# Shaping a minibinder against EthD

The surface this binder covers on ethyl tert-butyl ether degradation protein EthD is mostly helical, with exposed hydrophobic side chains lying beside charged ones. The binder, a 94-residue miniprotein, meets it with its third and fourth helices. Every structure and binding effect here is a computed prediction, and nothing has been measured.

Target sequence: MYTRSAIFEGRIHAGREEEFFRIVEEKLLPVWKRMPNAQAVRVMRTERTDPDAAAIIMVQEIDYPSMEAVEEALVSPVRLEGRVLTDEMMSMCDGRFYHLVYSRVA

Starting binder: QAAEELAEELLDVVDELEDSGLAREFREAIEEVYEEYDDEEFFEALDKVLARLILKALADEDLSSSDRRKVEELVRIFLIRFDEYEERQRRRRQ

Predicted structure:
């Protein structure tokens, strides 16, 4: 079991927070659910962080059955759709996003 | 170089498209970006233009199965090379 996570770090521009999460729910989530080989999709809005932690806006996770399944998804047209939308959404933020891929230890 | 190699790989696939109008649209976009931008700017400029053309082509109900597979190959080539480009840019910033 593998999970690829997108970490959205930064700060949403003042007054744009509701618009940001509306785009996530209405446009990005449907695309992420169509990622090839995806077994589950989760999107979590940060409610609180420790005072000295990185400013994380949101975490997205997609589960895959294998690393080969991850790599296949990453060269797909759906990944391209997601990237275009994410880049447009990030214009509402001062920040960046990056990915981690996890294997289940326990 | 990386820009020239990517342009050549993409154009090789574009030249196999059966729809000549689609092939011309892709060819012109790739060649214009290659001619106008230096290597550093080429990847960013191509990304803005090519991603939209690819997604538009794949949304076309009239796209043949053969050309659909070729446009999907363009997607594969582009995403692999762009990921490599982004990785190189990240290392330079370290």
């Amino acid at each position: 079991m593998y999970t690829r996570s997108a970490i959205f770090e930064g700060r949403i521009h003042a007054g744009r927070e509701e618009e940001f999460f509306r785009i996530v729910e209405e446009k990005l989530l449907p695309v992420w659910k169509r990622m090839p080989n995806a077994q589950a999709v989760r999107v979590m809005r940060t409610e609180r962080t420790d005072p000295d932690a990185a400013a994380i806006i949101m975490v997205q996770e997609i589960d895959y059955p294998s690393m080969e399944a991850v790599e296949e998804a990453l060269v797909s047209p759906v990944r391209l759709e997601g990237r275009v939308l994410t880049d447009e959404m990030m214009s509402m933020c001062d920040g960046r996003f990056y990915h981690l891929v996890y294997s289940r230890v326990a | 170089q990386a820009a020239e190699e990517l342009a050549e790989e993409l154009l090789d696939v574009v030249d196999e498209l059966e729809d000549s109008g689609l092939a011309r649209e892709f060819r012109e976009a790739i060649e214009e970006v290659y001619e106008e931008y230096d290597d550093e700017e080429f990847f960013e400029a191509l990304d803005k233009v090519l991603a939209r053309l690819i997604l538009k082509a794949l949304a076309d109900e009239d796209l043949s199965s053969s050309d659909r597979r070729k446009v999907e190959e363009l997607v594969r080539i582009f995403l692999i090379r762009f990921d490599e480009y982004e990785e190189r840019q990240r290392r330079r910033r370290q």

Each variant is built on the best design so far, called the template, and compared with it. Swapped residues always belong to the binder.

## 1. Positions 44 and 47

Problem: Binder Glu44 has no steady contact, while Asp47 forms a salt bridge with target Arg83 but lies near the like-charged target Asp87. What does Glu44→Lys + Asp47→Leu do?

Solution: The variant ranks far higher and becomes the template. Lys44 pairs with target Asp87, despite approaching Arg83, and Leu47 packs against target Leu80, Arg83 and Val84. Binder Glu86 now supplies a salt bridge to that arginine. Better charge matching and hydrophobic cover may both contribute.

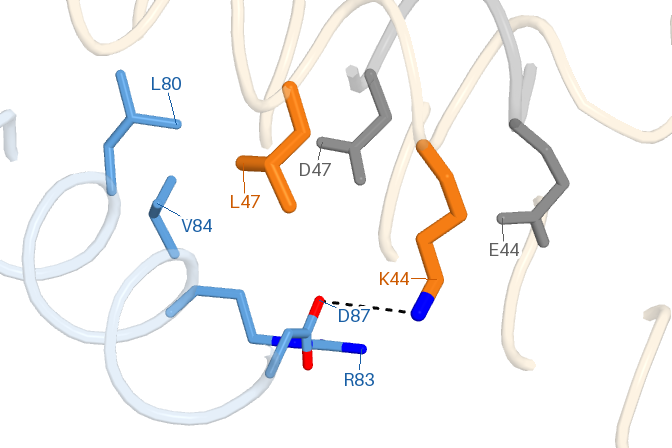
Asp47→Leu + Glu44→Lys beside target Leu80, Arg83, Val84 and Asp87, with old side chains gray, new ones orange and target residues blue. Dashes in these pictures mark polar contacts in a single prediction; only those that persist from model to model count as bonds in the text.

## 2. Positions 47 and 86

Problem: Leu47 rests on target Leu80, Arg83 and Val84, and Glu86 pairs with that arginine. How does Leu47→Ile + Glu86→Tyr fare?

Solution: It is predicted to be very harmful. Ile47 misses target Val84, Tyr86 finds no steady partner, and binder Lys44 loses its salt bridge. Poorer packing, lost charge pairing or both could be responsible.

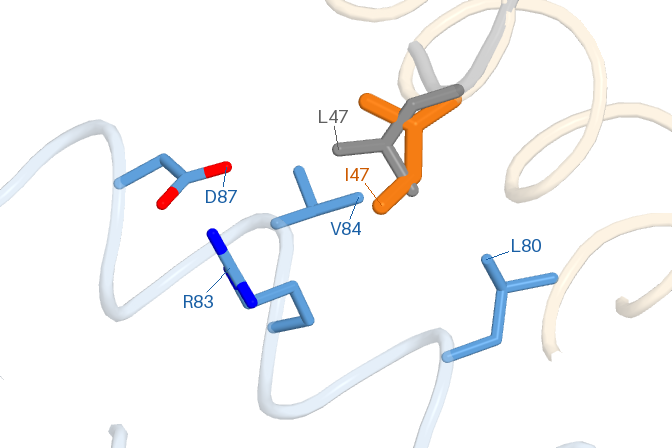
Leu47→Ile near target Leu80, Arg83, Val84 and Asp87.

## 3. Positions 47 and 83

Problem: Leu47 covers the patch around target Leu80, and binder Asp83 pairs with target Arg79. What follows from Leu47→Phe + Asp83→Ser?

Solution: The variant ranks far lower. The binder adopts a different pose, with Phe47 on target Pro77 and Ser83 making no steady contact. A bulky ring and a missing charge may each unsettle the original arrangement.

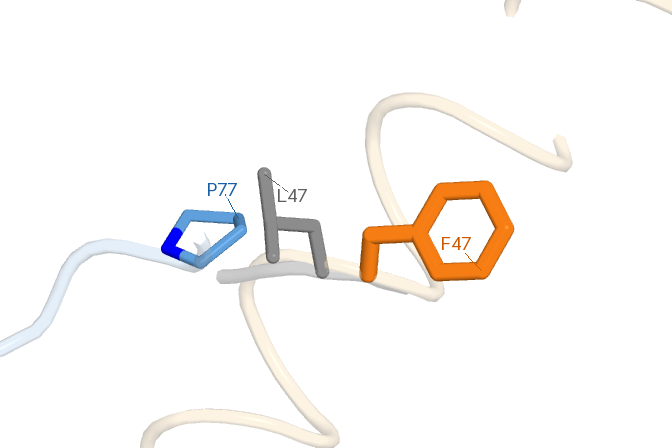
Leu47→Phe near target Pro77, with the old binder laid onto the new pose.

## 4. Position 54

Problem: Ile54, in the third helix, lies against target Leu80. What is the effect of Ile54→Tyr?

Solution: The swap is predicted to be harmless but brings no gain, so the template stays. Tyr54 packs on target Pro77, which binder Leu58 leaves, perhaps an even trade. Binder Lys44 also loses its salt bridge, so that loss need not be decisive.

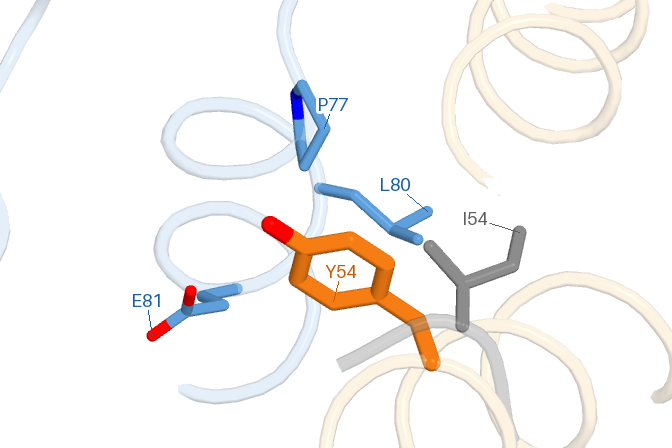
Ile54→Tyr with target Pro77, Leu80 and Glu81.

## 5. Positions 44 and 79

Problem: Lys44 pairs with target Asp87, and binder Leu79 touches target Val75, Arg79 and Leu80. Where does Lys44→Asn + Leu79→Asn rank?

Solution: Lower than the template. Asn44 has no steady contact. Asn79 touches target Leu74 and Val75 and hydrogen-bonds to the Ser76 backbone, but leaves Arg79 and Leu80. The new bond apparently cannot offset the combined losses.

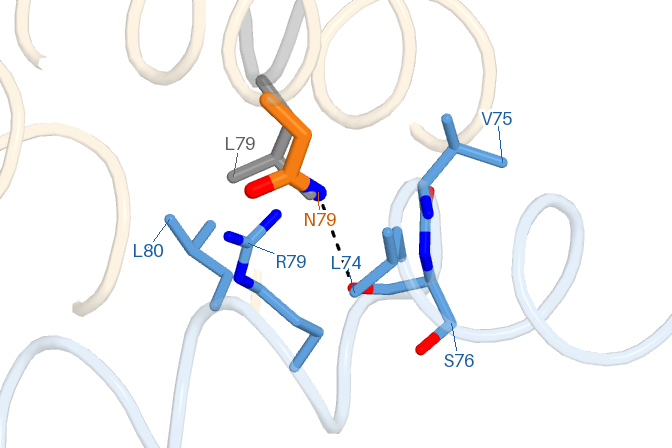
Leu79→Asn among target Leu74, Val75, Ser76, Arg79 and Leu80.

## 6. Positions 80 and 83

Problem: Binder Ile80 only grazes target Val75, while Asp83 pairs with target Arg79. What comes of Ile80→Phe + Asp83→Ser?

Solution: The pair is predicted to be severely damaging. Neither new residue holds a contact, and binder Leu79 also slips off target Arg79. Both variants carrying Ser83 fall far, suggesting that the acid matters, though neither isolates it.

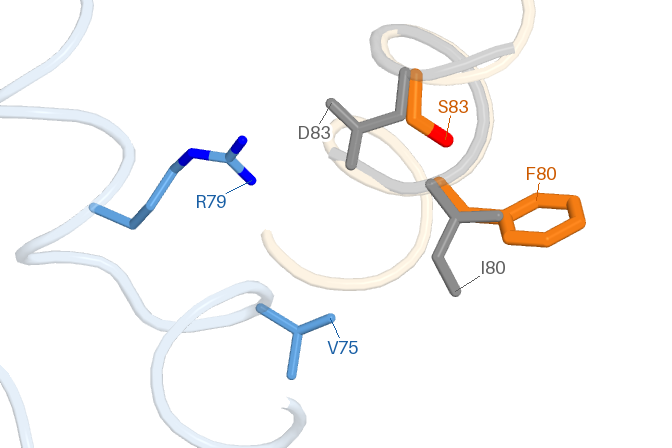
Asp83→Ser + Ile80→Phe opposite target Val75 and Arg79.

## 7. Position 82

Problem: Phe82, in the fourth helix, leans on target Arg83. How does Phe82→Trp compare?

Solution: It ranks much lower. Trp82 still packs on the arginine, while binder Lys44 loses its salt bridge. Variant 4 absorbs that same loss, so the contacts do not explain the size of this drop.

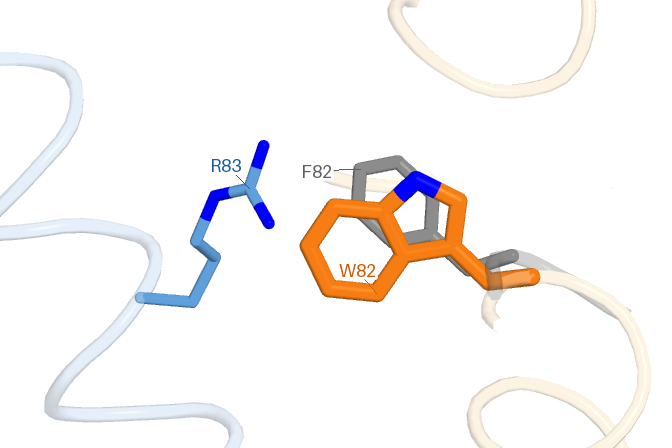
Phe82→Trp against target Arg83.

## 8. Positions 80 and 83

Problem: Binder Ile80 brushes target Val75, and Asp83 is salt-bridged to target Arg79. What happens with Ile80→Leu + Asp83→Glu?

Solution: A strongly harmful effect is predicted. The new leucine packs on target Val75, but Glu83 scarcely reaches Arg79 in a useful way and the salt bridge is gone. The longer acid may misplace its charge, although the leucine could share the blame.

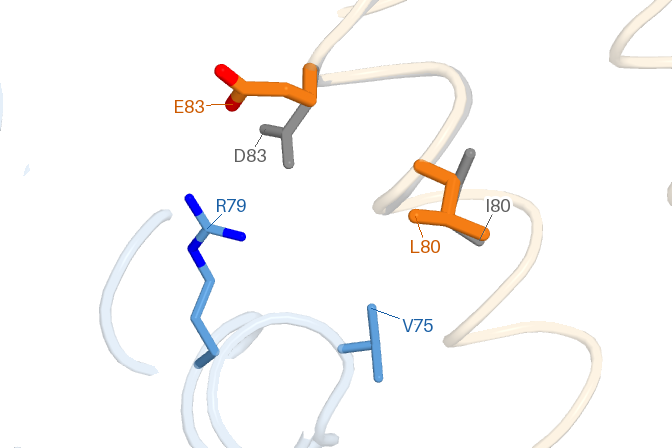
Asp83→Glu + Ile80→Leu facing target Val75 and Arg79.

## 9. Positions 47 and 55

Problem: Leu47 contacts target Leu80, Arg83 and Val84, and Leu55 rests on target Glu81. What does Leu47→Tyr + Leu55→Asn bring?

Solution: The variant falls far below the template in rank. Tyr47 hydrogen-bonds to target Asp87 but leaves Arg83, and binder Lys44 loses its salt bridge. Asn55 hardly touches target Glu81. The tyrosine may displace the lysine, but the swaps cannot be separated.

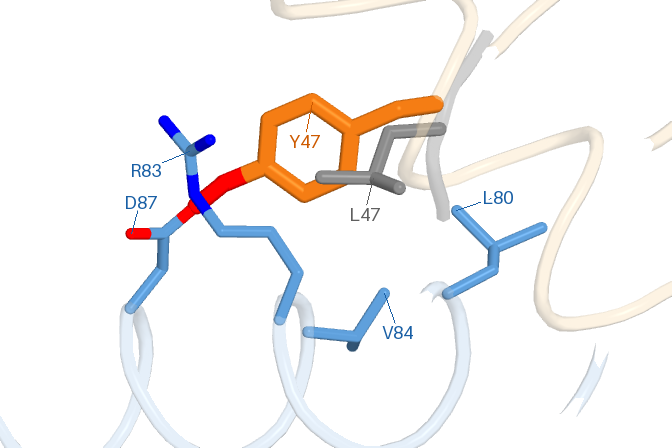
Leu47→Tyr beside target Leu80, Arg83, Val84 and Asp87.

## 10. Positions 27 and 79

Problem: Arg27, in the second helix, has no steady contact, whereas Leu79 packs on target Val75, Arg79 and Leu80. How does Arg27→Lys + Leu79→His fare?

Solution: It is predicted to be advantageous and becomes the template. His79 keeps the leucine's contacts, adds target Leu74, and hydrogen-bonds to target Arg83 and the Ser76 backbone. Binder Asp83 gains a salt bridge to target Arg83. Lys27 makes no steady contact, so the likelier contributor is histidine, whose ring can both pack and hydrogen-bond.

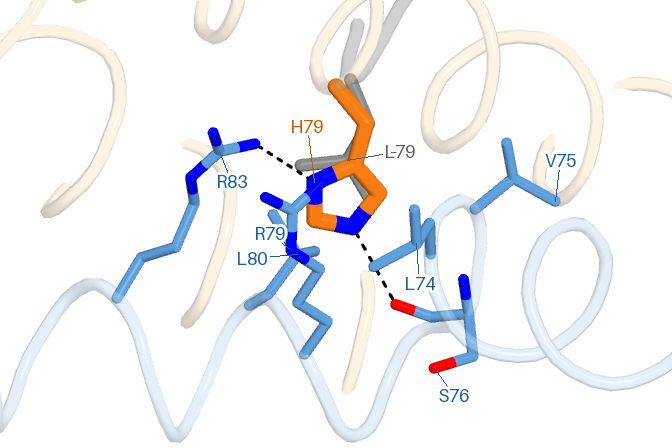
Leu79→His among target Leu74, Val75, Ser76, Arg79, Leu80 and Arg83.

## 11. Position 86

Problem: Glu86 pairs with target Arg83 and now also lies against target Phe97. What does Glu86→Asp change?

Solution: The swap is predicted to be highly damaging. Asp86 keeps the salt bridge but misses target Phe97. Binder His79 loses its hydrogen bond to target Arg83, and binder Arg76 leaves target Val75. Reach seems to matter here as well as charge.

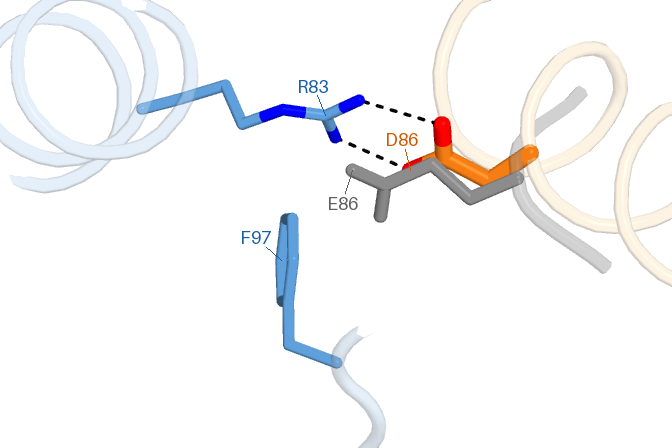
Glu86→Asp near target Arg83 and Phe97.

## 12. Positions 47 and 75

Problem: Leu47 touches target Arg83 and Val84, and binder Val75 sits on target Ser76, Pro77 and Leu80. Where does Leu47→Phe + Val75→Ile rank?

Solution: Far lower. The binder cannot be placed reliably, so no new contacts can be read. Both swaps add bulk at the interface, and crowding is a plausible cause.

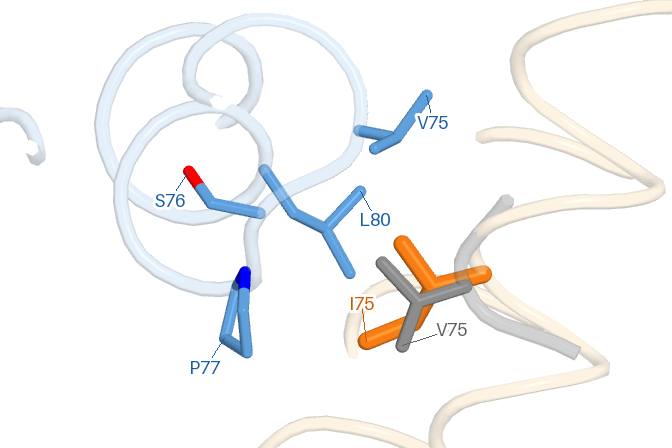
Binder Val75→Ile with target Val75, Ser76, Pro77 and Leu80.

## 13. Position 55

Problem: Leu55, in the third helix, contacts target Pro77 and Glu81. What results from Leu55→Pro?

Solution: The swap is predicted to be helpful and is carried into the template. Pro55 has no steady contact, but binder Leu47 regains target Leu80 and His79 packs on target Arg83. Proline often disturbs helices and may slightly reseat this one, though its own contacts offer no explanation.

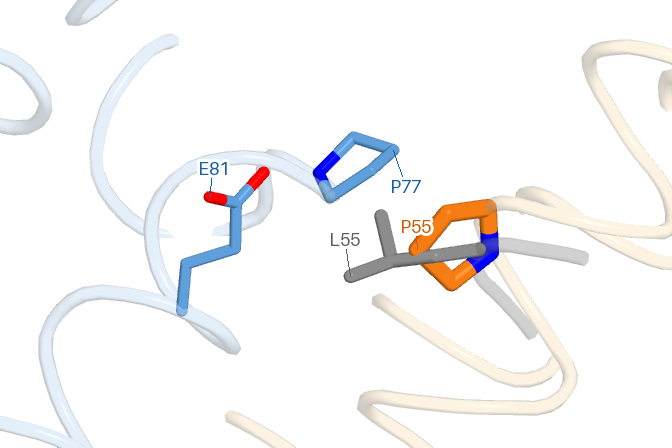
Leu55→Pro near target Pro77 and Glu81.

## 14. Positions 75 and 76

Problem: Binder Val75 packs on target Pro77 and Leu80, and binder Arg76 on target Val75. What follows from Val75→Arg + Arg76→Tyr?

Solution: The variant ranks much lower, with no dependable pose. A long, charged arginine probably suits the valine's hydrophobic site poorly, though the tyrosine may contribute.

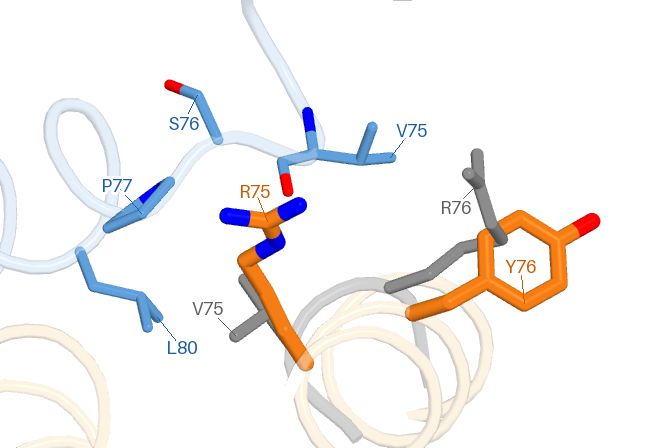
Binder Val75→Arg + Arg76→Tyr with target Val75, Ser76, Pro77 and Leu80.

## 15. Position 75

Problem: Binder Val75 nestles against target Pro77 and Leu80. How does Val75→Leu compare?

Solution: It is predicted to be very harmful. Leu75 extends its contacts to target Val75 and Ser76, but binder His79 loses its packing and hydrogen bonds with target Arg83. The larger side chain may wedge the fourth helix away, trading a valuable interaction for lesser ones.

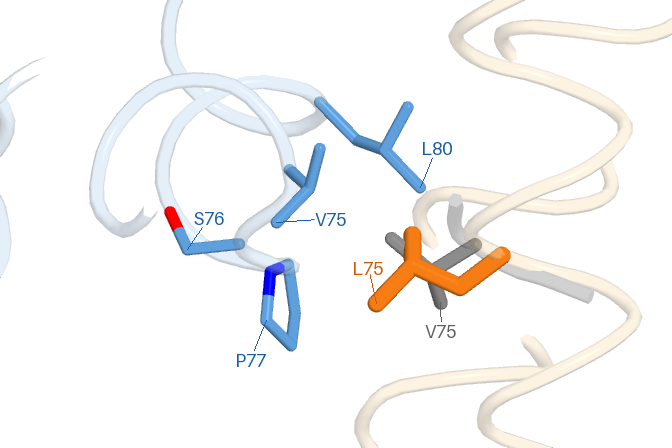
Binder Val75→Leu against target Val75, Ser76, Pro77 and Leu80.

## 16. Position 47

Problem: Leu47 spans target Leu80, Arg83 and Val84. What does Leu47→Trp do?

Solution: The prediction is for heavy damage. Trp47 hydrogen-bonds to the backbone of target Leu80 but leaves Val84, and binder Lys44 parts from target Asp87. Every variant replacing Leu47 loses the Val84 contact, the Lys44 pairing or the pose, suggesting a site that selects for leucine's shape.

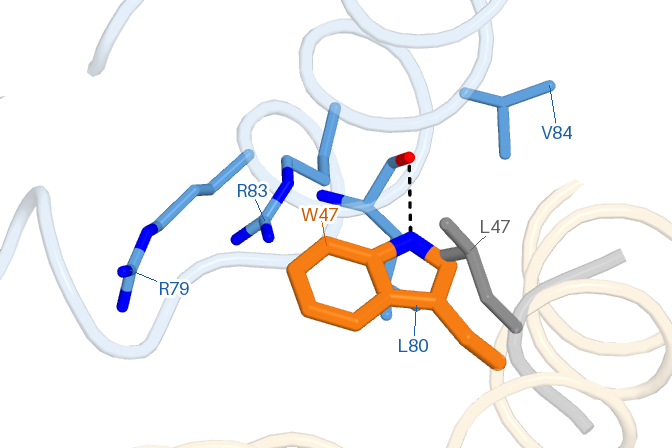
Leu47→Trp beside target Arg79, Leu80, Arg83 and Val84.

## 17. Position 79

Problem: His79 touches target Leu74, Val75, Arg79, Leu80 and Arg83, with hydrogen bonds to Ser76 and Arg83. What is the effect of His79→Leu?

Solution: The variant ranks lower. Leu79 keeps only target Val75, Arg79 and Leu80. Binder Asp83 loses target Arg83, and Glu86 leaves target Phe97. Since Lys27 remains, this reversal supports crediting histidine in variant 10, probably for organizing the contacts around the arginine.

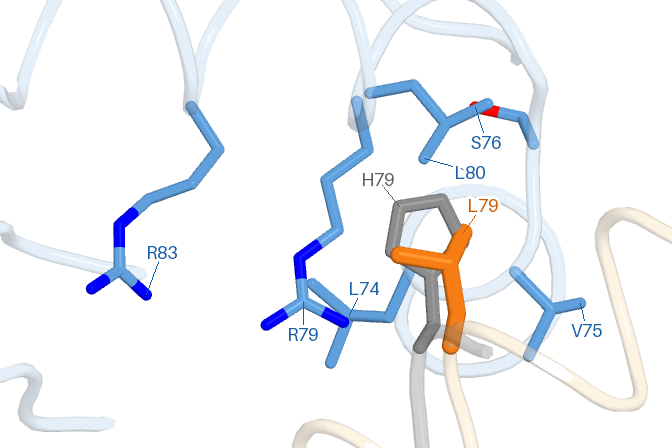
His79→Leu among target Leu74, Val75, Ser76, Arg79, Leu80 and Arg83.

## 18. Positions 44 and 79

Problem: Lys44 pairs with target Asp87, and His79 links target Ser76 and Arg83. How does Lys44→Gln + His79→Leu fare?

Solution: It is predicted to be harmful. Gln44 just skims target Arg83 and Asp87, while Leu79 touches only target Val75 and Arg79. Removing histidine alone already lowers the rank, so the lysine's share is unclear.

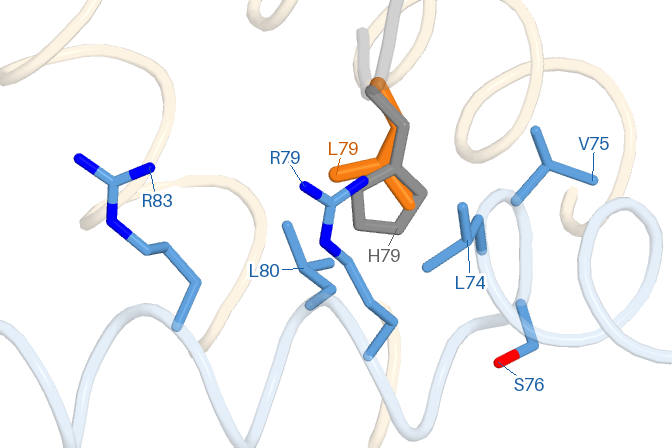
His79→Leu, in the Gln44 variant, near target Leu74, Val75, Ser76, Arg79, Leu80 and Arg83.

## What this target wants

The best design is variant 13, carrying Arg27→Lys + Glu44→Lys + Asp47→Leu + Leu55→Pro + Leu79→His. It ranks far higher than the start, with a confidently predicted interface.

Final binder: QAAEELAEELLDVVDELEDSGLAREFKEAIEEVYEEYDDEEFFKALLKVLARLIPKALADEDLSSSDRRKVEELVRIFHIRFDEYEERQRRRRQ

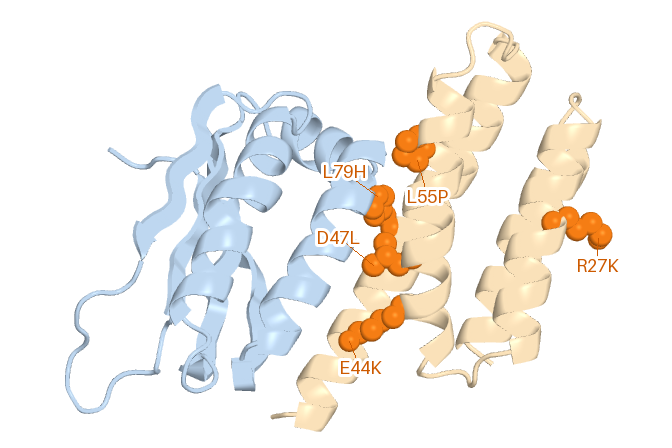
The final complex, with the target pale blue, the binder pale orange and side chains that differ from the start as orange spheres.

The predictions favor closely fitted hydrophobic side chains over target Pro77, Leu80 and Val84: leucine at binder position 47 and valine at 75, supported by Ile54, Leu58 and Phe78. Position 54 also tolerates tyrosine, and proline ranks above leucine at 55 for uncertain reasons.

Around target Arg79 and Arg83, they favor binder His79 for combined packing and hydrogen bonding, Phe82 for packing, and acids of matching length: probably aspartate at 83 and, more clearly, glutamate at 86. Lys44 complements target Asp87, although its benefit is never isolated. Binder Arg90 and Arg93 reach target Tyr98 and the Gly95 backbone, but remain untested.

The predictions argue against extra bulk at binder positions 47, 75 and 82, against removing or resizing the acids at 83 and 86, and against new contacts that come at the expense of the network around target Arg83.